The starting design is an antibody Fv that lies across the helices of a hemerythrin-like domain-containing protein from Bradyrhizobium. Every structure and binding effect here is computed, not measured.

Target: MDPLMAHRHLAEAERHVALAEDHVARQLAIVEELERAGHPAGLANDVLGTFRMLLASHIGHRDLIRREIDA

Starting design: VH: EVQLVESGGGLVQPGRSLRLSCTTSGFTLRVYIMSWFRQAPGKGLEWVGFINTPFLPGTAEYAAFVKGRFTISRDDSRSIAYLQMTSLKPEDTAVYYCSRIAFPAGYSDYWGQGTLVTVSS VL: DILMTQTPLSLSVTPGQPASISCKSSQSFSNGLLAFLFYWYLQKPGQSPQLLIYELSKIASGVPERFSGSGSGTDFTLKIRRVEAEDVGVYYCMQFLVPSATFGQGTKVEIK

The predicted pose of the binder on its target:
């Protein structure tokens, strides 16, 4: 892979990880507020689980690109 | 180019087993969540299940109507995802599709052409 | 489980005219984050499904700008500003939410 292109891909992957982390943080706050208020949080926890799954995929993609650059 | 190709479908009797393969190319399977869908003839789309990336402990999730009977697995070194179906019922008759979950939005951006499974006595 | 109900189930449109498809969810979120997990797909005759809209209103790569999505609460809408012959097929709304994903019943769009 062209080194300049690989670094551009890494920057994009890091931005995607940051966005996915933001989604998780915002949804976790919603779950915590529902629980604090004594409201059902089942659906909100399902949404949180979905965002965590997507975050793991973004992290894997970023880490793959990092390894390709180090090779 | 990204490609997904399902194979292994066919005619099978109720109660039997069948394994579908999703052969992928043009991307690194290991970092993608993979999903299976199905569509009964003349009917709408249904989600079957997904399998997480290996970065999470081998976790897969399934729709209620297949839980305990179907198993999703992956062989990332060969770029193949699998759907192992057991205790097949006539209601499982459908075209089965695999797809990958896209970054960043979590949608199924590429789908295979499908493979037909017919469960008939 | 989230149930997704589409209307109409069938739609016949004159080329060049607008089309609108509604999808109603059995669940709503006041915070709007559910919108990030809402999608529209098109299945053209004899083809696999293809993504049209993600995150409620974002147009997927390669999809014409005549497509748009919107919605709030439980009510979501896909619009085609001017229908073309290539737009025929079955349109599905979909909610991706672990541990499940749910499609609407589909809306068949035909050209008059």
């Amino acid at each position: 892979m062209d080194p300049l292109m690989a670094h551009r891909h890494l920057a994009e992957a890091e931005r995607h990880v940051a966005l996915a982390e933001d989604h998780v943080a915002r949804q976790l706050a919603i779950v915590e507020e529902l629980e604090r208020a004594g409201h059902p949080a089942g659906l909100a926890n399902d949404v949180l689980g979905t965002f965590r799954m997507l975050l793991a995929s973004h992290i894997g993609h970023r880490d793959l690109i990092r390894r390709e650059i180090d090779a | 180019e990204v490609q997904l190709v399902e194979s292994g479908g066919g005619l099978v009797q109720p109660g039997r087993s069948l394994r579908l393969s999703c052969t992928t190319s043009g991307f690194t399977l290991r970092v993608y969540i993979m999903s299976w869908f199905r569509q009964a003839p003349g009917k709408g789309l249904e989600w079957v299940g997904f399998i997480n990336t290996p970065f999470l402990p081998g976790t897969a999730e399934y729709a209620a109507f297949v839980k305990g009977r179907f198993t999703i697995s992956r062989d990332d070194s060969r770029s193949i995802a699998y759907l192992q179906m057991t205790s097949l019922k006539p209601e499982d008759t459908a075209v089965y599709y695999c797809s990958r979950i896209a970054f960043p939005a979590g949608y199924s951006d590429y789908w295979g052409q499908g493979t037909l499974v017919t469960v008939s006595s | 489980d989230i149930l997704m109900t589409q209307t109409p189930l069938s739609l016949s449109v004159t080329p060049g005219q607008p089309a609108s498809i509604s999808c109603k969810s059995s669940q709503s979120f006041s915070n709007g984050l559910l919108a990030f997990l809402f999608y529209w797909y098109l299945q053209k005759p004899g083809q696999s499904p293809q993504l049209l809209i993600y995150e409620l209103s974002k147009i997927a790569s390669g999809v014409p700008e005549r497509f748009s999505g919107s919605g709030s609460g439980t009510d979501f809408t896909l619009k085609i500003r001017r229908v073309e012959a290539e737009d025929v097929g079955v349109y599905y709304c979909m909610q991706f939410l672990v541990p499940s994903a749910t499609f609407g019943q589909g809306t068949k769009v035909e050209i008059k």

Numbering runs sequentially along each chain, and residues given without a chain belong to the target. The heavy-chain loops cover the stretch from M53 to L64 and reach H16. The light-chain loops rest on a largely hydrophobic patch that includes I30, L43, V47 and F51. Each variant is compared with its parent, the best design so far.

Q: Does heavy-chain F103H push affinity up or down?

A: Up, by prediction, and it is carried forward. In CDR-H3, the phenylalanine lies against S57, H58 and H61. The smaller, more polar histidine meets H16 instead, and heavy-chain P104 gains A20, suggesting that the loop settles more comfortably.

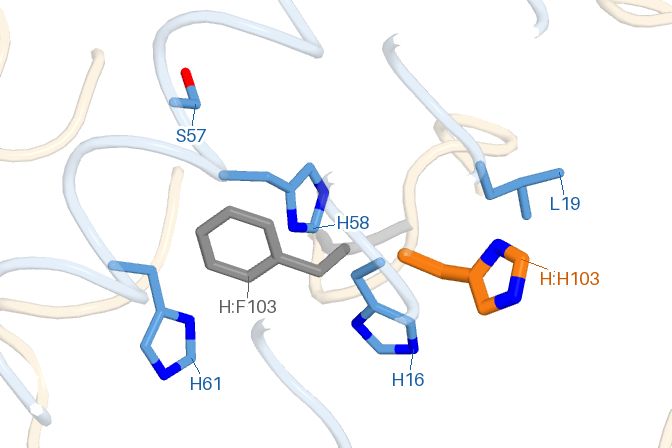
Heavy-chain F103H, old side chain gray and new orange, with target H16, S57, H58 and H61 in blue. In every panel, a dashed line is a polar contact in that particular model; some don't hold up in repeat predictions, and the text doesn't count them.

Q: What is your verdict on light-chain L33E: a help, a hindrance, or neither?

A: A predicted hindrance. This CDR-L1 leucine nestles among R26, Q27, I30 and F51. Glutamate leaves them for A44 and V47, and light-chain L34 loses V47. Despite the nearby arginine, the site seems to prefer a nonpolar occupant.

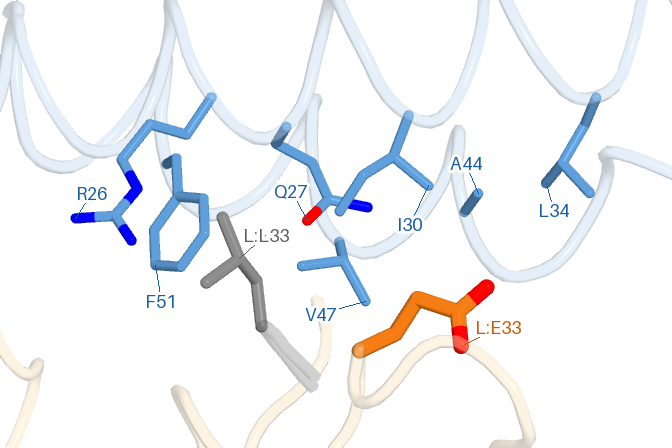
Light-chain L33E with target R26, Q27, I30, A44, V47 and F51.

Q: Does heavy-chain G106R/light-chain N31H improve binding?

A: No, modelled binding is far worse. In the parent, the CDR-H3 glycine grazes L54, and the CDR-L1 asparagine has no lasting contact. The variant cannot be placed reliably on the target, so contacts cannot explain the loss or single out either mutation.

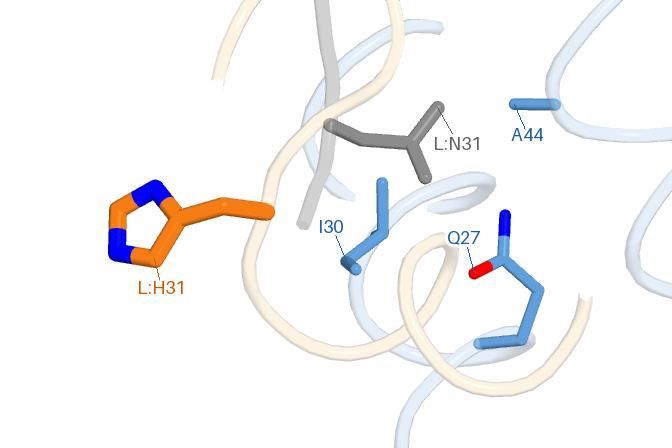
Light-chain N31H, laid onto the parent's pose, with target Q27, I30 and A44.

Q: Would heavy-chain N52Q bind any differently from the parent?

A: No, the prediction is essentially unchanged. Both amides rest against M53 from CDR-H2, so the extra methylene apparently fits without adding anything. The parent stays.

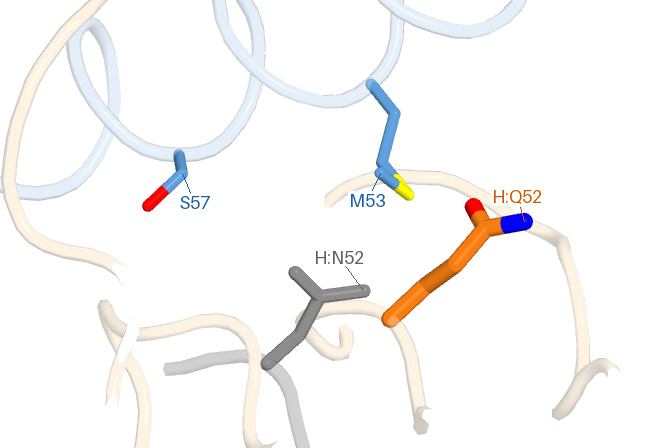
Heavy-chain N52Q with target M53 and S57.

Q: Would light-chain S28T disrupt binding?

A: No, computed binding looks undisturbed. Serine and threonine both only skim L43 from CDR-L1, leaving the added methyl little to do. The mutation is not kept.

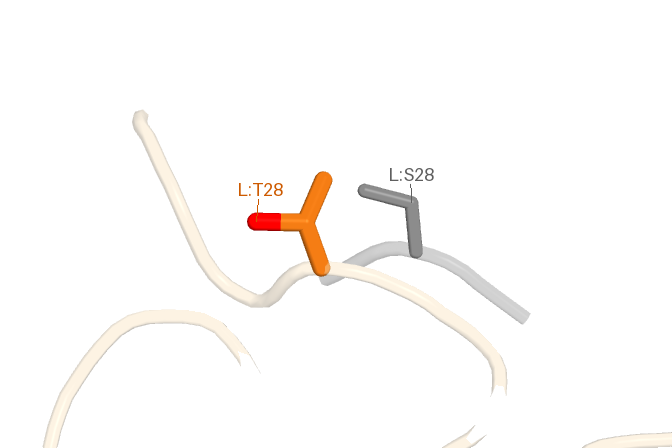
Light-chain S28T, with no target residue close enough to draw.

Q: Does heavy-chain T53N/light-chain G32V undermine what the parent does well?

A: No, it builds on it: predicted binding improves, and both mutations are carried forward. In CDR-H2, threonine only brushes S57, whereas asparagine sits against it and hydrogen-bonds to its backbone and side chain. In CDR-L1, valine reaches L43 and A44, where glycine has no stable contact. Heavy-chain Y32 also gains H61. Both the polar pairing and the hydrophobic cover look useful, but this variant cannot divide the credit.

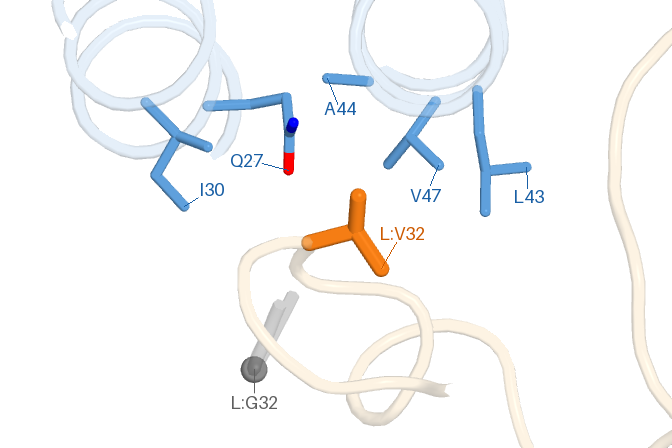
Light-chain G32V, with the old binder laid onto the new pose, beside target L43 and A44.

Q: Which way would you expect heavy-chain I101L/G106N to move affinity?

A: Down, in the model. Both CDR-H3 positions start at the fringe of L54. The new asparagine leans on it, the leucine drifts off, and heavy-chain P104 loses A20 and H58. The loop may be unseated, though either mutation could be responsible.

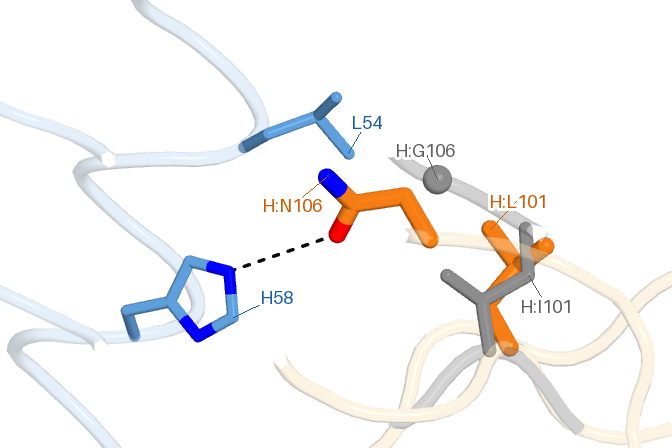
Heavy-chain I101L/G106N with target L54 and H58.

Q: Is heavy-chain G106N/light-chain L33R a help, a hindrance, or neither?

A: A large hindrance to predicted binding. The arginine hydrogen-bonds to H23, but gives up the leucine's F51 contact and backbone hydrogen bond to Q27, and brings positive charge near R26. The asparagine finds no steady partner, while heavy-chain Y32, H103 and P104 lose H61, H16 and L19 respectively. Both chains appear disturbed.

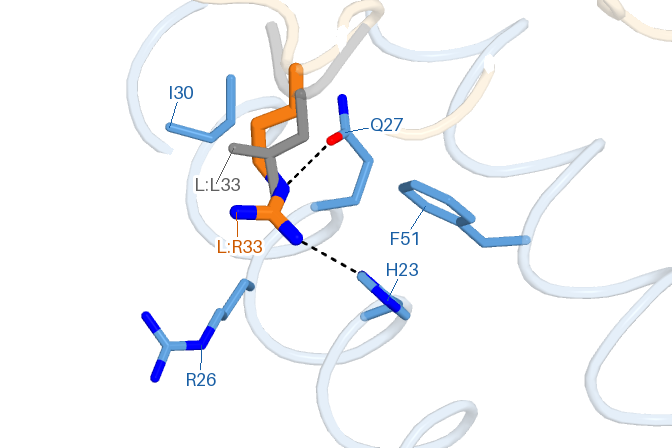
Light-chain L33R with target H23, R26, Q27, I30 and F51.

Q: Does light-chain L33R alone make a better binder?

A: No, it is predicted to bind worse. Arginine hydrogen-bonds to Q27, but again loses F51 and sits near R26, and light-chain F36 loses H23. Repulsion may contribute, yet glutamate also does worse here, so lost hydrophobic fit is the likelier common cause.

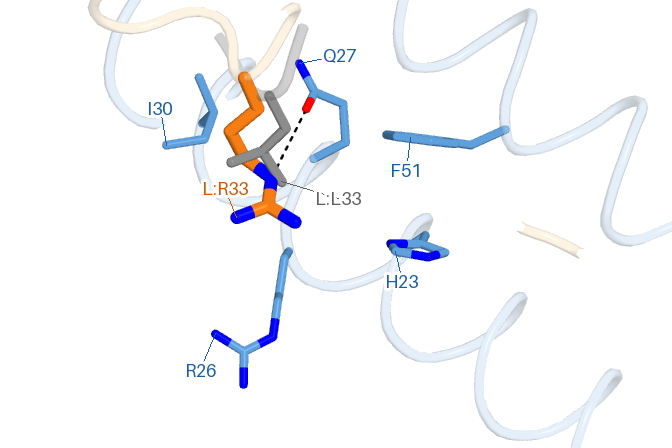
Light-chain L33R alone, with target H23, R26, Q27 and F51.

Q: Would light-chain L97W change how tightly the parent binds?

A: Yes, computed binding is far weaker. The CDR-L3 leucine fits against D46 and V47, while tryptophan keeps V47 and trades D46 for L43. The ring may be too bulky, but that modest exchange hardly explains so large a drop.

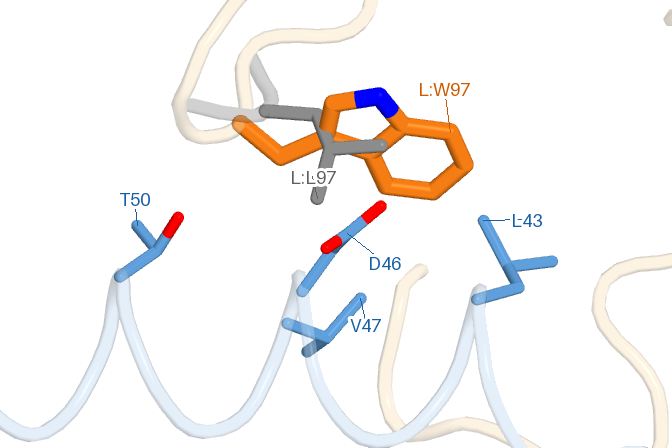
Light-chain L97W with target L43, D46, V47 and T50.

Q: Would heavy-chain N53T/A102S disrupt binding?

A: Yes, predicted binding weakens. The restored threonine still touches S57 but makes neither hydrogen bond. In CDR-H3, serine stays as marginal to H16 and H58 as alanine. Elsewhere, heavy-chain V31 gains G60, but heavy-chain Y32 loses H61, light-chain V32 loses A44, and light-chain L33 loses its bond to Q27. The missing S57 bonds are a plausible cause, though the pair does not isolate them.

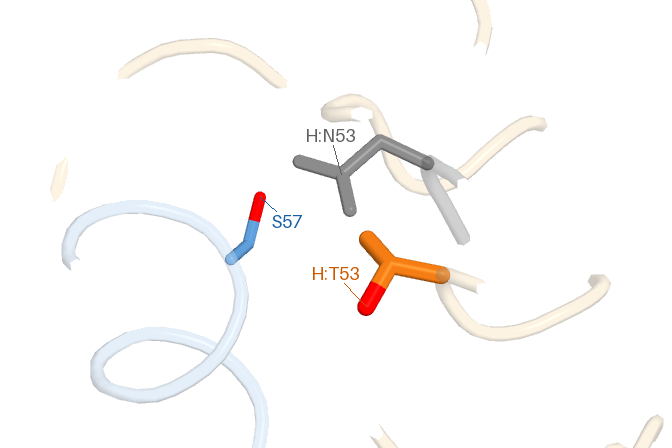
Heavy-chain N53T with target S57.

Q: Does heavy-chain V31Y/P104S undermine the parent's hold?

A: Yes, severely, in the prediction. The CDR-H1 tyrosine keeps the valine's contacts with H61 and L64 and adds a hydrogen bond to E68. Serine, however, surrenders nearly all of the proline's contact with H16, L19, A20 and H58. Heavy-chain H103 leaves H16 to bond with H58 and H61, and heavy-chain N53 loses one bond to S57. The new hydrogen bonds apparently cannot repay the lost packing.

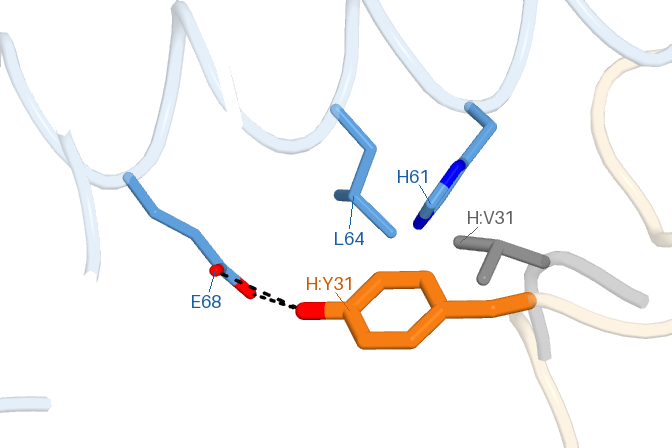
Heavy-chain V31Y with target H61, L64 and E68.

Q: In your view, does light-chain P99T raise or lower affinity?

A: Neither, it seems from the model. This CDR-L3 proline has no consistent contact, and threonine scarcely reaches D46, so the position looks peripheral. The parent stays.

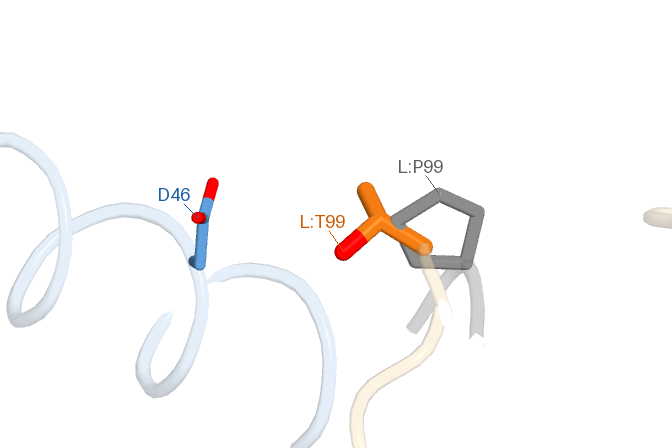
Light-chain P99T with target D46.

Q: How would you judge heavy-chain F50I/I101Q: help, hindrance, or neither?

A: Neither, as computed, and it is not kept. Isoleucine preserves the CDR-H2 contact with M53, suggesting that a ring is not essential there. In CDR-H3, glutamine stays at the margin of L54. Light-chain L34 and V98 lose packing against L43 and T50 respectively, with no evident net cost.

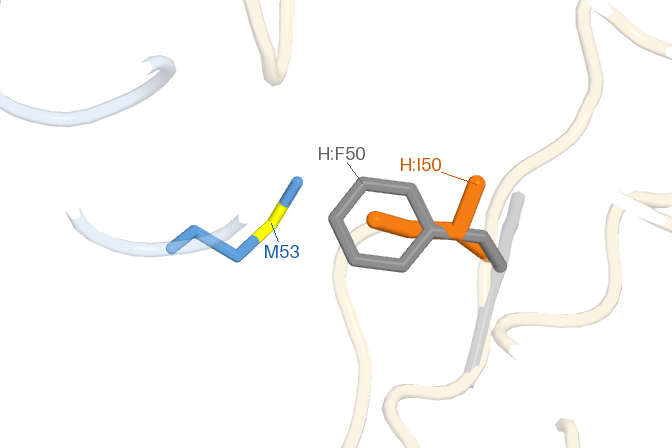
Heavy-chain F50I with target M53.

Q: Does heavy-chain G106N by itself improve binding?

A: No, predicted binding is far worse. Asparagine loses even the glycine's faint touch on L54. Light-chain L37 gains V47, but heavy-chain Y32, H103 and P104 again lose H61, H16 and L19. Glycine probably permits a loop shape that positions its neighbors, which would fit the decline in every variant that replaces it.

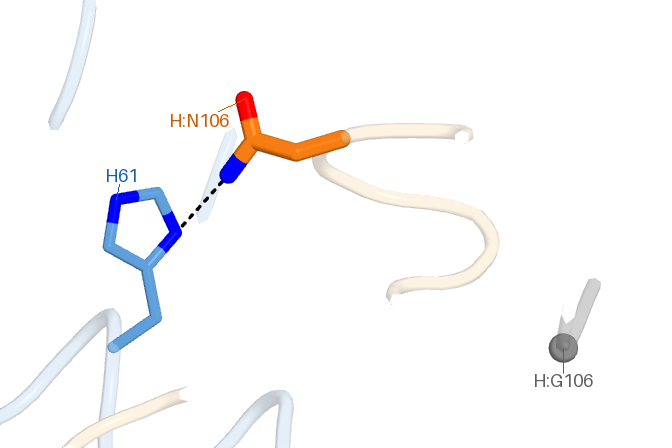
Heavy-chain G106N, with the old binder laid onto the new pose, beside target H61.

Q: Would heavy-chain F55V bind differently from the parent?

A: Yes, more weakly in the model. The CDR-H2 ring lies over G60, where the lack of a side chain exposes the helix, and valine seems too short to cover it. Across the interface, light-chain L33 loses packing against Q27 and F51, and light-chain L34 loses L43.

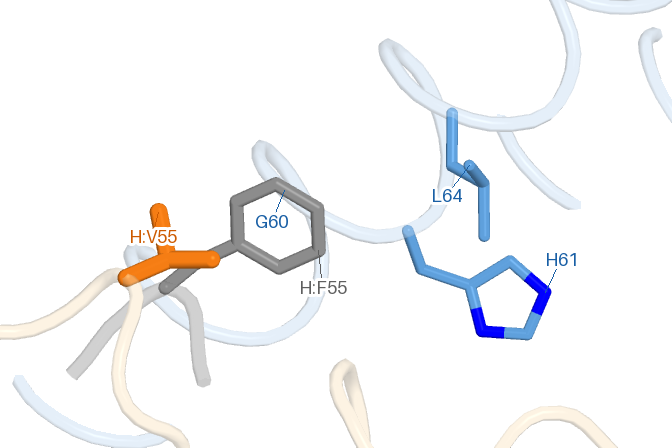
Heavy-chain F55V with target G60, H61 and L64.

Q: Would heavy-chain I101L alone disturb binding?

A: Yes, computed binding falls. Leucine makes fuller contact with L54 than isoleucine does, so the contacts do not explain the result. Glutamine is tolerated here alongside heavy-chain F50I, which argues against a simple need for isoleucine's shape.

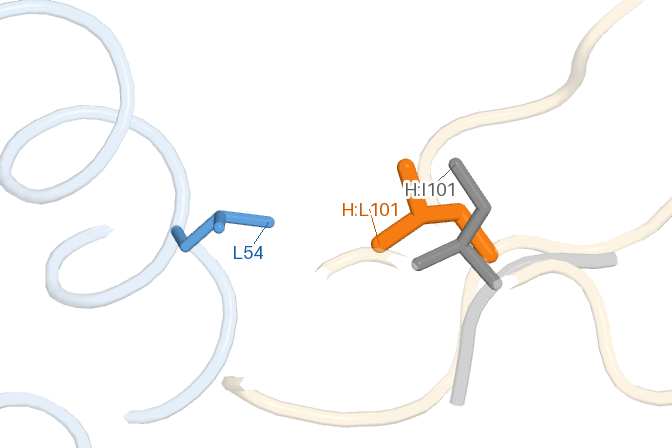
Heavy-chain I101L with target L54.

The best design overall carries heavy-chain T53N/F103H and light-chain G32V. It is predicted to bind far better than the start, with moderate confidence in the modelled interface.

Final design: VH: EVQLVESGGGLVQPGRSLRLSCTTSGFTLRVYIMSWFRQAPGKGLEWVGFINNPFLPGTAEYAAFVKGRFTISRDDSRSIAYLQMTSLKPEDTAVYYCSRIAHPAGYSDYWGQGTLVTVSS VL: DILMTQTPLSLSVTPGQPASISCKSSQSFSNVLLAFLFYWYLQKPGQSPQLLIYELSKIASGVPERFSGSGSGTDFTLKIRRVEAEDVGVYYCMQFLVPSATFGQGTKVEIK

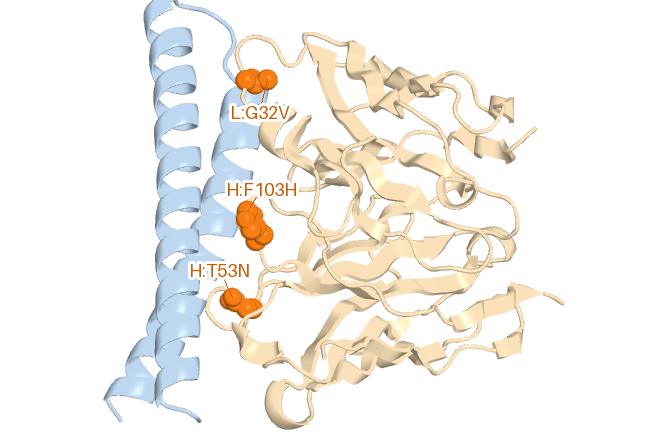
The final complex, target pale blue and binder pale orange, with side chains that differ from the start as orange spheres.

The predictions favor nonpolar light-chain side chains on the target's hydrophobic patch: leucine at 33 against I30 and F51, leucine at 97 against V47, and valine at 32 against L43 and A44. The valine's benefit is seen only together with heavy-chain N53, whose amide hydrogen-bonds to S57. The other favored heavy-chain residues are histidine at 103 beside H16, proline at 104 among H16, L19, A20 and H58, glycine at 106, and a large ring at 55 over G60. Either phenylalanine or isoleucine at heavy-chain 50 appears to serve against M53.

The predictions disfavor either charge at light-chain 33, tryptophan at light-chain 97, leucine at heavy-chain 101, and larger residues at heavy-chain 106. They also caution against buying a new contact or hydrogen bond at the cost of the packing around it.